A tyrosine on a beta strand, with a phenylalanine on a nearby strand, marks the binding site on this lipocalin-like protein from Sphingobacterium. The binder is a nanobody, numbered sequentially along its chain rather than by an antibody scheme. All structures here are models, and every effect on binding is a computed estimate that no experiment has checked.

Target sequence: MITQLQKQYGGTWIDRKTTRCLQITFDNDQFVTIIDWTRKYQSREHGDVYKAYIKKDTLVMPEDKDHHAPYSEITIENNKLIYRTKSTGIQKISIWDKQVFSRK

Starting nanobody: EVQLQASGGGLVQPGGSLRLSCAASGITVGYKTMSWYRQAPGKQREVVATIFTDGDTIYQDSVEGRFTISRDMAKNTVYLQMNSLKPEDTAVYFCNAFSMRSTREDYWGQGTQVTVSS

Predicted starting complex, target first:
């Protein structure tokens, strides 16, 4: 199954400042699998493996209280993968943390 | 031990309705991503509907508007209301629970047969 989103998102991405890597694979029409590791500290085989779901042009990771994981979104903007994570900042105001990845 | 018990399948005429139930034990349905999958003979298993921990839902295009996934936290049960059933909905339906943040917690129930036929 080849889709436009698979062409845009699929493969391996790196933030060279931190050496964090994301490998994105499409499972089906609803889910993608993400392998997430930081090259300087771990191999891909020991990385975190989690899923996102497809919402239009965005990959979404809902908040998961059982794993203490905040809501996150992944988009493609100007050929960069943008990983946004919602967190509670100072004074209990929700803020977005952003991390930018390039194709590896 | 985690158990997911799917039930409610049966034979129904086109245009009919069925409600599938997935009773869970060993997990709390509100803390897991809950999905219904289906598999027709000779075809790959496909995801039909999903309800996330925050209550948001998504559907396969072919069932959107006809199927509704829901949950009852007090009964620890997930439902799939299937309306306007078509012959192409004929399949074994499976309940699935997993964590999107750790794929090592992936649980499946036994299937329940849905047959849509004149």
């Amino acid at each position: 199954m080849i889709t436009q989103l698979q062409k845009q998102y699929g493969g391996t991405w790196i933030d060279r400042k931190t050496t964090r890597c994301l490998q994105i694979t499409f499972d089906n029409d609803q889910f993608v699998t993400i392998i997430d590791w930081t090259r300087k500290y771990q191999s891909r085989e020991h990385g975190d493996v989690y899923k996102a779901y497809i919402k239009k042009d965005t990959l979404v990771m809902p908040e998961d209280k059982d794993h203490h994981a905040p809501y996150s979104e992944i988009t493609i903007e100007n050929n960069k993968l943008i990983y946004r994570t919602k967190s509670t900042g100072i004074q209990k105001i929700s803020i977005w943390d952003k991390q930018v990845f390039s194709r590896k | 031990e985690v158990q997911l018990q799917a039930s409610g399948g049966g034979l129904v005429q086109p245009g009919g309705s069925l409600r599938l139930s997935c009773a869970a034990s060993g997990i709390t349905v509100g803390y897991k991503t809950m999905s219904w999958y289906r598999q027709a003979p000779g075809k790959q298993r496909e995801v039909v509907a999903t309800i996330f921990t925050d209550g948001d839902t998504i559907y396969q295009d072919s069932v959107e508007g006809r199927f509704t996934i829901s949950r009852d936290m007090a009964k620890n049960t997930v439902y799939l209301q299937m309306n306007s059933l078509k012959p192409e909905d004929t399949a074994v339906y499976f309940c699935n629970a997993f964590s999107m943040r750790s794929t090592r917690e992936d649980y499946w129930g036994q299937g329940t047969q849905v047959t849509v036929s004149s």

At the start, the nanobody's CDR2 loop lies against target Gln30, Phe31 and Tyr53, while CDR3 runs along the strand carrying target Lys51 and reaches the loop around target His67. Swaps are always in the binder, and each round is compared with the working design, the best one so far.

The first round is Phe52Trp + Ser102Met. Binder Phe52, in CDR2, rests on target Phe31, Tyr53 and Pro62, and Ser102, in CDR3, touches target His67. The modelled interface deteriorates sharply. The tryptophan loses target Pro62, the methionine still meets only His67, and binder Met100 comes away from both target rings. The larger side chain at 52 may crowd its neighbours, though the two swaps cannot be separated.

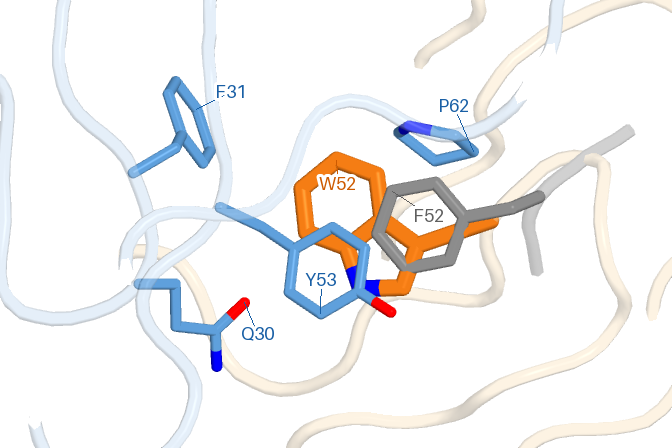
Phe52Trp beside target Gln30, Phe31, Tyr53 and Pro62, with the old side chain gray, the new one orange and the target's residues blue. Only one of the repeated predictions is pictured each time, with dashes for its possible hydrogen bonds; some don't hold up in repeat predictions, and the text doesn't count them.

Ser99Ala removes a CDR3 hydroxyl that only grazes target Asp64 and His67. The swap is predicted to be tolerated, with no gain, and is not kept. Alanine still brushes target His67, which picks up a hydrogen bond from binder Glu105. The hydroxyl appears to contribute little.

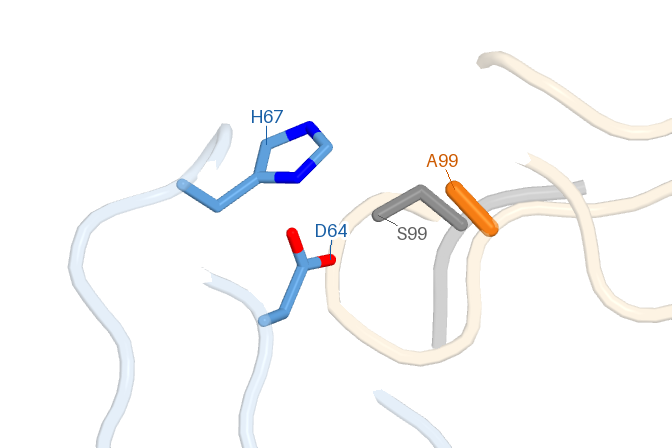
Ser99Ala with target Asp64 and His67.

Next is Arg101Met. This CDR3 arginine hydrogen-bonds to the backbone of target Met61, Pro62 and Pro70 and lies against Met61, Asp64, His67 and Ala69. Computed binding stays about level, so arginine remains. Methionine gives up the hydrogen bonds but contacts target Tyr50, Asp64, His67 and Ala69, suggesting that nonpolar contact can stand in for them.

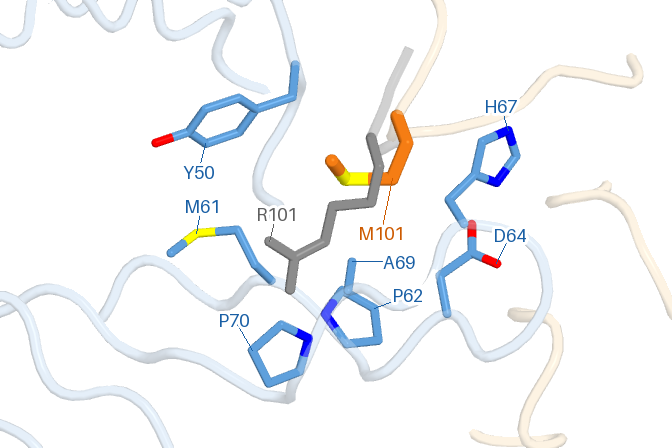
Arg101Met among target Tyr50, Met61, Pro62, Asp64, His67, Ala69 and Pro70.

Arg101Ser + Glu105Ala shortens the same arginine along with a CDR3 glutamate that skims target His67. By the model, this variant is about as likely to bind as the working design, and it is set aside. Serine hydrogen-bonds to target Asp64, and alanine makes no lasting contact. The arginine's many contacts seem worth less than they look, perhaps because burying its charge is costly.

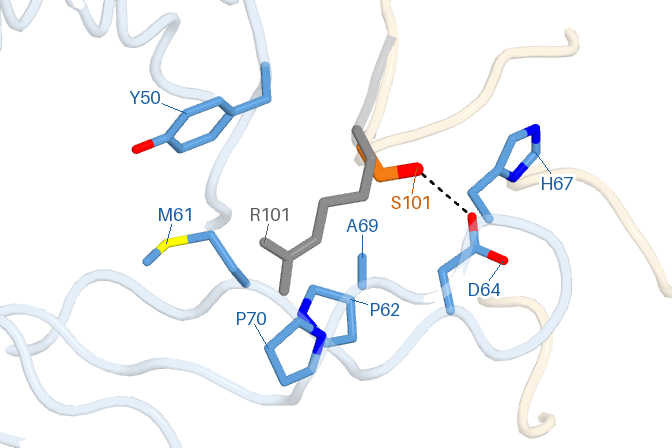
Arg101Ser with target Tyr50, Met61, Pro62, Asp64, His67, Ala69 and Pro70.

Phe52Ala + Arg101Trp replaces both the ring lying on target Phe31, Tyr53 and Pro62 and the arginine reaching into the target's His67 loop. The modelled interface improves, and this becomes the working design. Tryptophan spreads over target Tyr50, Met61, Asp64, His67 and Ala69. Alanine touches only target Tyr53, but binder Thr33 now reaches target Phe31, and binder Asp54 reaches target Pro62. Removing one ring may let the nanobody settle closer while the added ring covers more of the loop; either or both could be responsible.

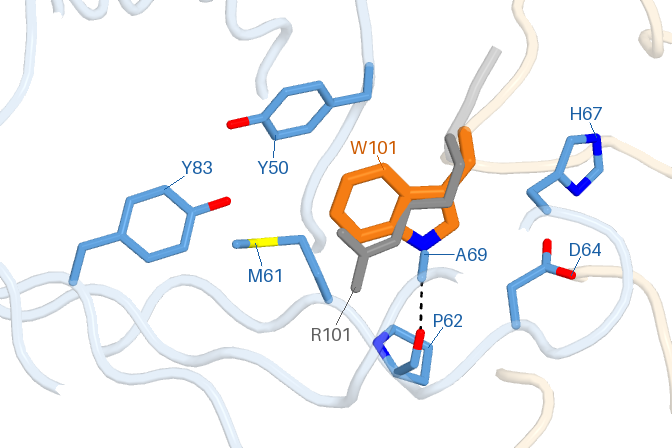
Arg101Trp among target Tyr50, Met61, Pro62, Asp64, His67, Ala69 and Tyr83.

Met100Leu alters a CDR3 residue that pairs backbone to backbone with target Lys51 and also contacts target Phe31, Ala52, Tyr53 and Pro62. Computed binding goes up, and leucine is carried forward. It keeps the backbone bond and sits against target Lys51, Tyr53 and Met61. Target Tyr53 loses binder Asp56 but gains hydrogen bonds from binder Thr33 and the backbone of binder Thr53. The shorter, branched side chain probably leaves room for these neighbours to close around the tyrosine.

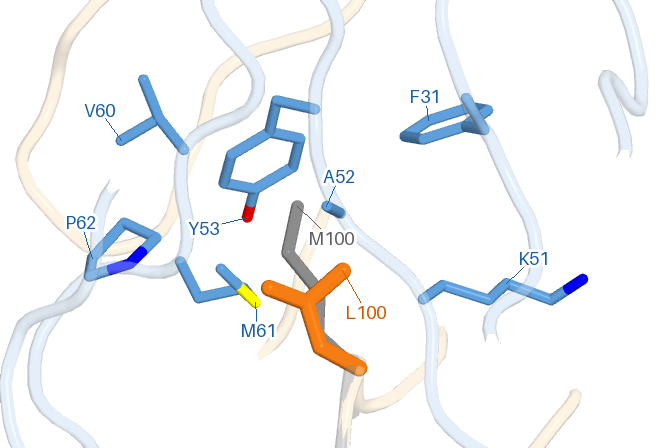
Met100Leu with target Phe31, Lys51, Ala52, Tyr53, Val60, Met61 and Pro62.

In Tyr31Arg + Ile58Leu, the CDR1 tyrosine has only a glancing contact with target Asp66, while the CDR2 isoleucine lies on target Gln30, Tyr53 and Lys55. The pair is predicted to be advantageous, and both join the working design. Arginine forms a salt bridge with target Asp66, and leucine retains Gln30 and Tyr53. The new charge pair is a plausible reason, but leucine's shape may contribute too.

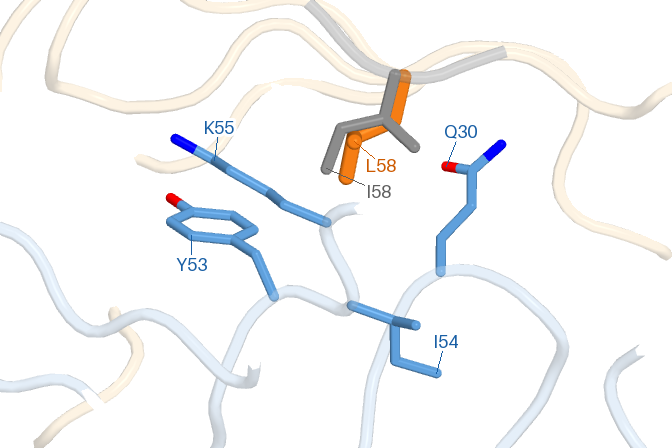
Ile58Leu beside target Gln30, Tyr53, Ile54 and Lys55.

Asp54Lys reverses the charge of a CDR2 residue that forms a salt bridge with target Lys55 and touches target Pro62. The result is inferior by the score and is dropped. Lysine finds a different partner in target Glu63, yet that apparently fails to repay the lost contacts and the cost of a positive charge near target Lys55.

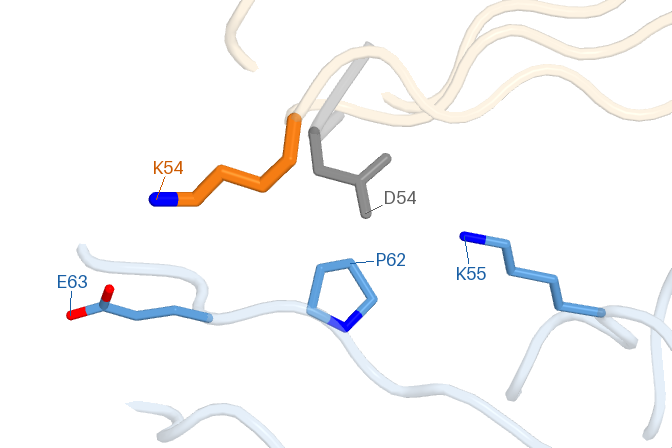
Asp54Lys with target Lys55, Pro62 and Glu63.

Asp54Thr + Leu58Ile changes that aspartate again, together with the leucine on target Gln30 and Tyr53. Computed binding goes down, so neither is kept. Threonine holds on to target Pro62 but cannot make the salt bridge, and isoleucine touches the same residues as leucine. Together with the previous round, this suggests that the acid at 54 matters, although isoleucine may share the cost.

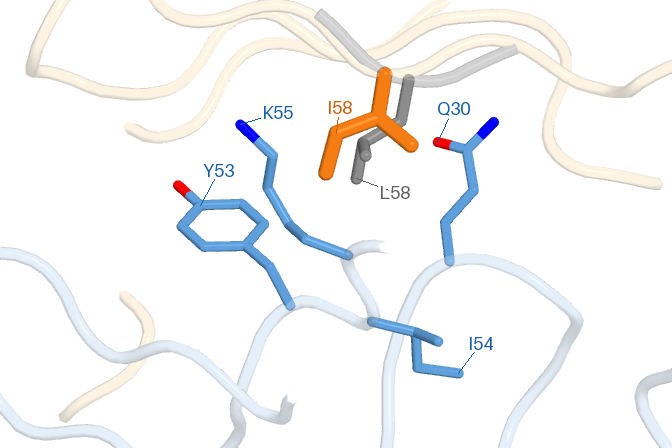
Leu58Ile beside target Gln30, Tyr53, Ile54 and Lys55.

Ser35Asp + Phe98Ile involves a CDR1 serine at the edge of target Phe31 and a CDR3 ring lying on target Phe31 and Lys51. This variant is far less likely to bind, by the model, and is discarded. It has no reliable modelled placement on the target, so its contacts cannot be read. A charge beside the target's phenylalanine, the loss of aromatic contact, or both could explain this.

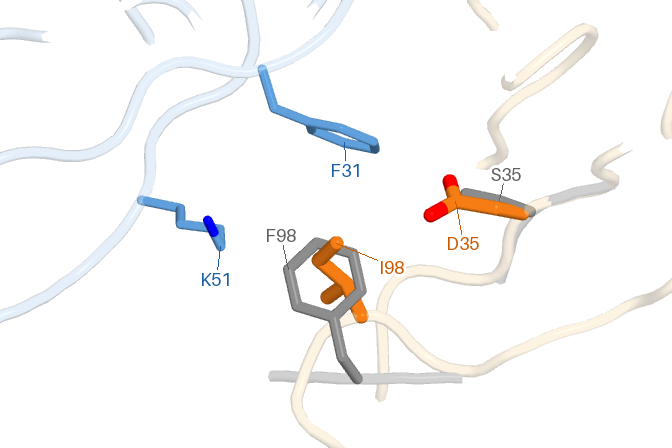
Phe98Ile and Ser35Asp, laid onto the earlier design's pose, with target Phe31 and Lys51.

Leu100Phe puts a ring in place of the leucine that contacts target Lys51, Tyr53 and Met61. The modelled interface deteriorates, and leucine stays. Phenylalanine preserves the backbone bond and touches the same residues methionine did, including target Phe31 and Pro62, while binder Thr33 loses target Phe31. Both side chains that reach this far fare worse than leucine, so a compact fit seems to count for more than extra contacts.

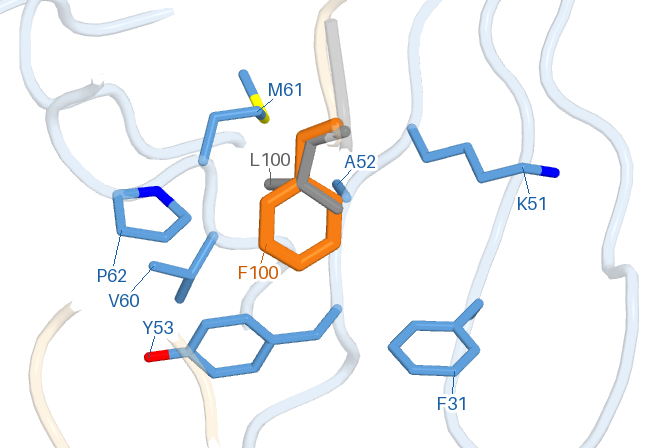
Leu100Phe with target Phe31, Lys51, Ala52, Tyr53, Val60, Met61 and Pro62.

Ser102Asp adds a charge to a CDR3 position now in only faint contact with target His67. Computed binding is essentially unchanged, and serine is retained. Aspartate is just as loosely engaged, as would be expected at the rim of an interface.

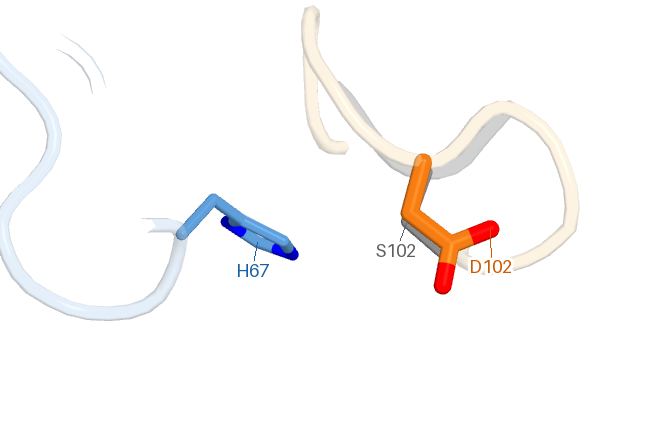
Ser102Asp next to target His67.

Thr50Ile + Ala52Ser changes two CDR2 residues: the threonine hydrogen-bonds to target Gln30 and touches target Phe31, and the alanine rests on target Tyr53. The combination is predicted to be severely damaging and is not adopted. Both new residues still touch those partners, but the hydrogen bond is gone. In the framework, binder Val48 loses its backbone bond to target Gln30 and binder Val47 leaves target Asn28. Removing the threonine's hydroxyl may loosen this whole edge, though the serine could also play a part.

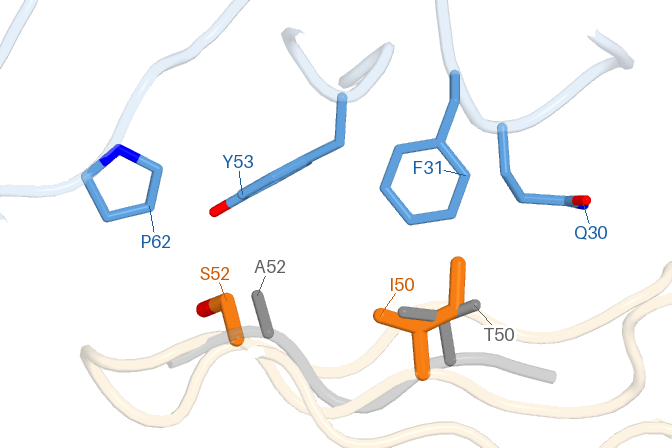
Thr50Ile and Ala52Ser with target Gln30, Phe31, Tyr53 and Pro62.

Ala52Asn + Leu58Ala enlarges the alanine on target Tyr53 and trims the leucine spanning target Gln30 and Tyr53. By the score the variant is inferior, leaving the working design as it is. Asparagine still meets the tyrosine, but the alanine at 58 reaches only target Gln30, and binder Val48 again loses its backbone bond. Less nonpolar cover on the tyrosine and a polar group against it are both plausible costs.

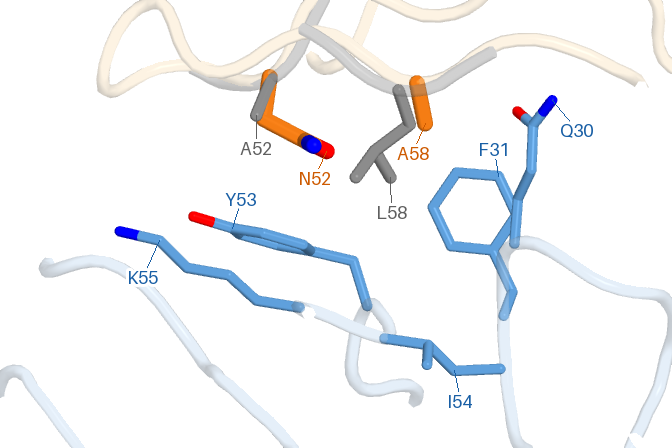
Leu58Ala and Ala52Asn with target Gln30, Phe31, Tyr53, Ile54 and Lys55.

Ala52Phe + Leu58Ile restores the starting residues at these two positions, both currently touching target Tyr53. Computed binding falls steeply, and the pair is rejected. Phenylalanine regains target Phe31 and Pro62, while binder Thr33 and Asp54 lose those same partners and the Val48 backbone bond disappears. Isoleucine's contacts match leucine's. The ring probably displaces its neighbours, which fits a preference for a small residue at 52 without isolating it.

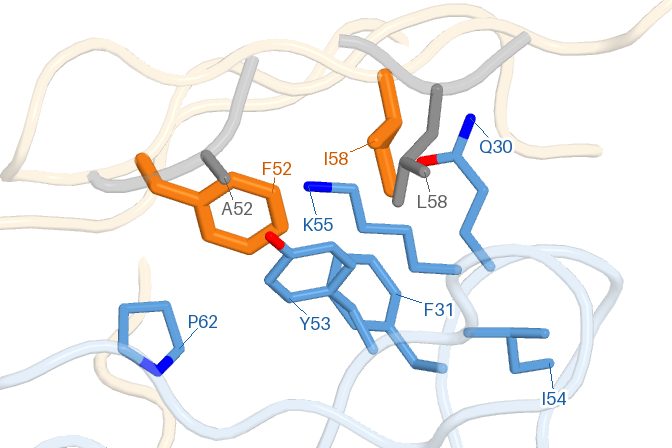
Leu58Ile and Ala52Phe with target Gln30, Phe31, Tyr53, Ile54, Lys55 and Pro62.

Ser35Asp + Tyr59Lys replaces the serine bordering target Phe31 and a CDR2 tyrosine that just reaches target Gln30. The modelled interface deteriorates greatly, and neither swap is kept. Aspartate hydrogen-bonds to target Tyr53, the lysine's backbone bonds to target Lys55, and binder Val48 lets go of target Gln30. These changed partners suggest that the nanobody has shifted. Both variants with Asp35 do badly, which casts suspicion on it, although each carries a second swap.

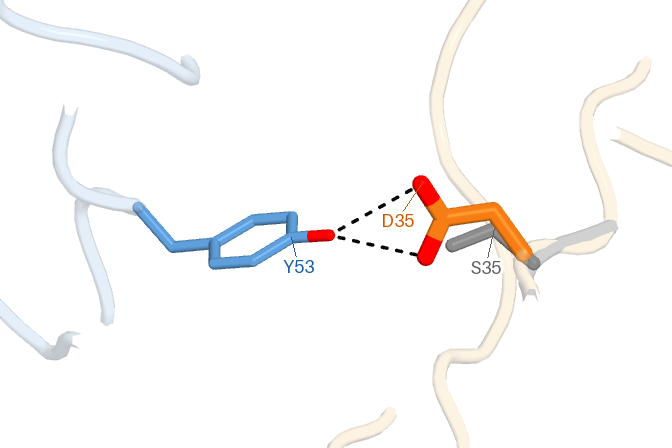
Ser35Asp with target Tyr53, the old binder laid onto the new pose.

The best design overall carries Tyr31Arg + Phe52Ala + Ile58Leu + Met100Leu + Arg101Trp. It is far superior to the start by the score, and its interface is predicted with confidence.

Final nanobody: EVQLQASGGGLVQPGGSLRLSCAASGITVGRKTMSWYRQAPGKQREVVATIATDGDTLYQDSVEGRFTISRDMAKNTVYLQMNSLKPEDTAVYFCNAFSLWSTREDYWGQGTQVTVSS

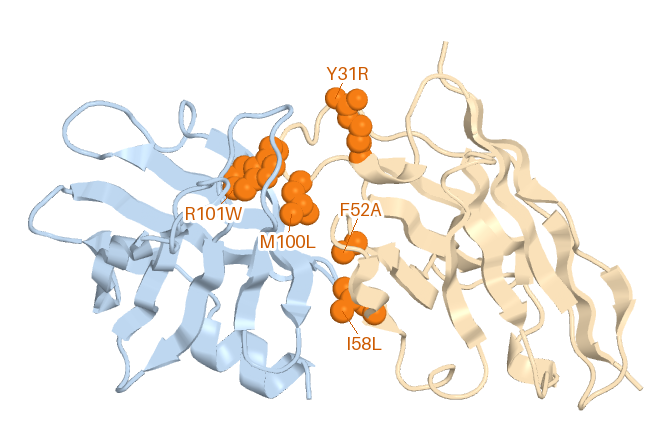
The whole final complex, with the target pale blue, the binder pale orange and the side chains that differ from the start as orange spheres.

The predictions favor a close, uncrowded fit around target Tyr53 and Phe31. In the binder, that means a small residue at 52, leucine at 100 with its backbone paired to target Lys51, and a nonpolar side chain such as leucine at 58. These leave binder Thr33 room to touch both rings, with binder Phe98 covering target Phe31 and Lys51. Tryptophan at 101 suits the surface from target Tyr50 to Ala69, though methionine and serine there do about as well as arginine.

Around this core, the models favor matched polar partners: binder Thr50 and the Val48 backbone for target Gln30, binder Asp54 and Asp56 for target Lys55, and binder Arg31 for target Asp66. Binder positions 99, 102 and 105 appear to have some freedom. The predictions argue against a ring at 100 or a positive charge at 54 and, on evidence from paired swaps, against bulk at 52, an acid at 35, and giving up the hydroxyl at 50 or the ring at 98.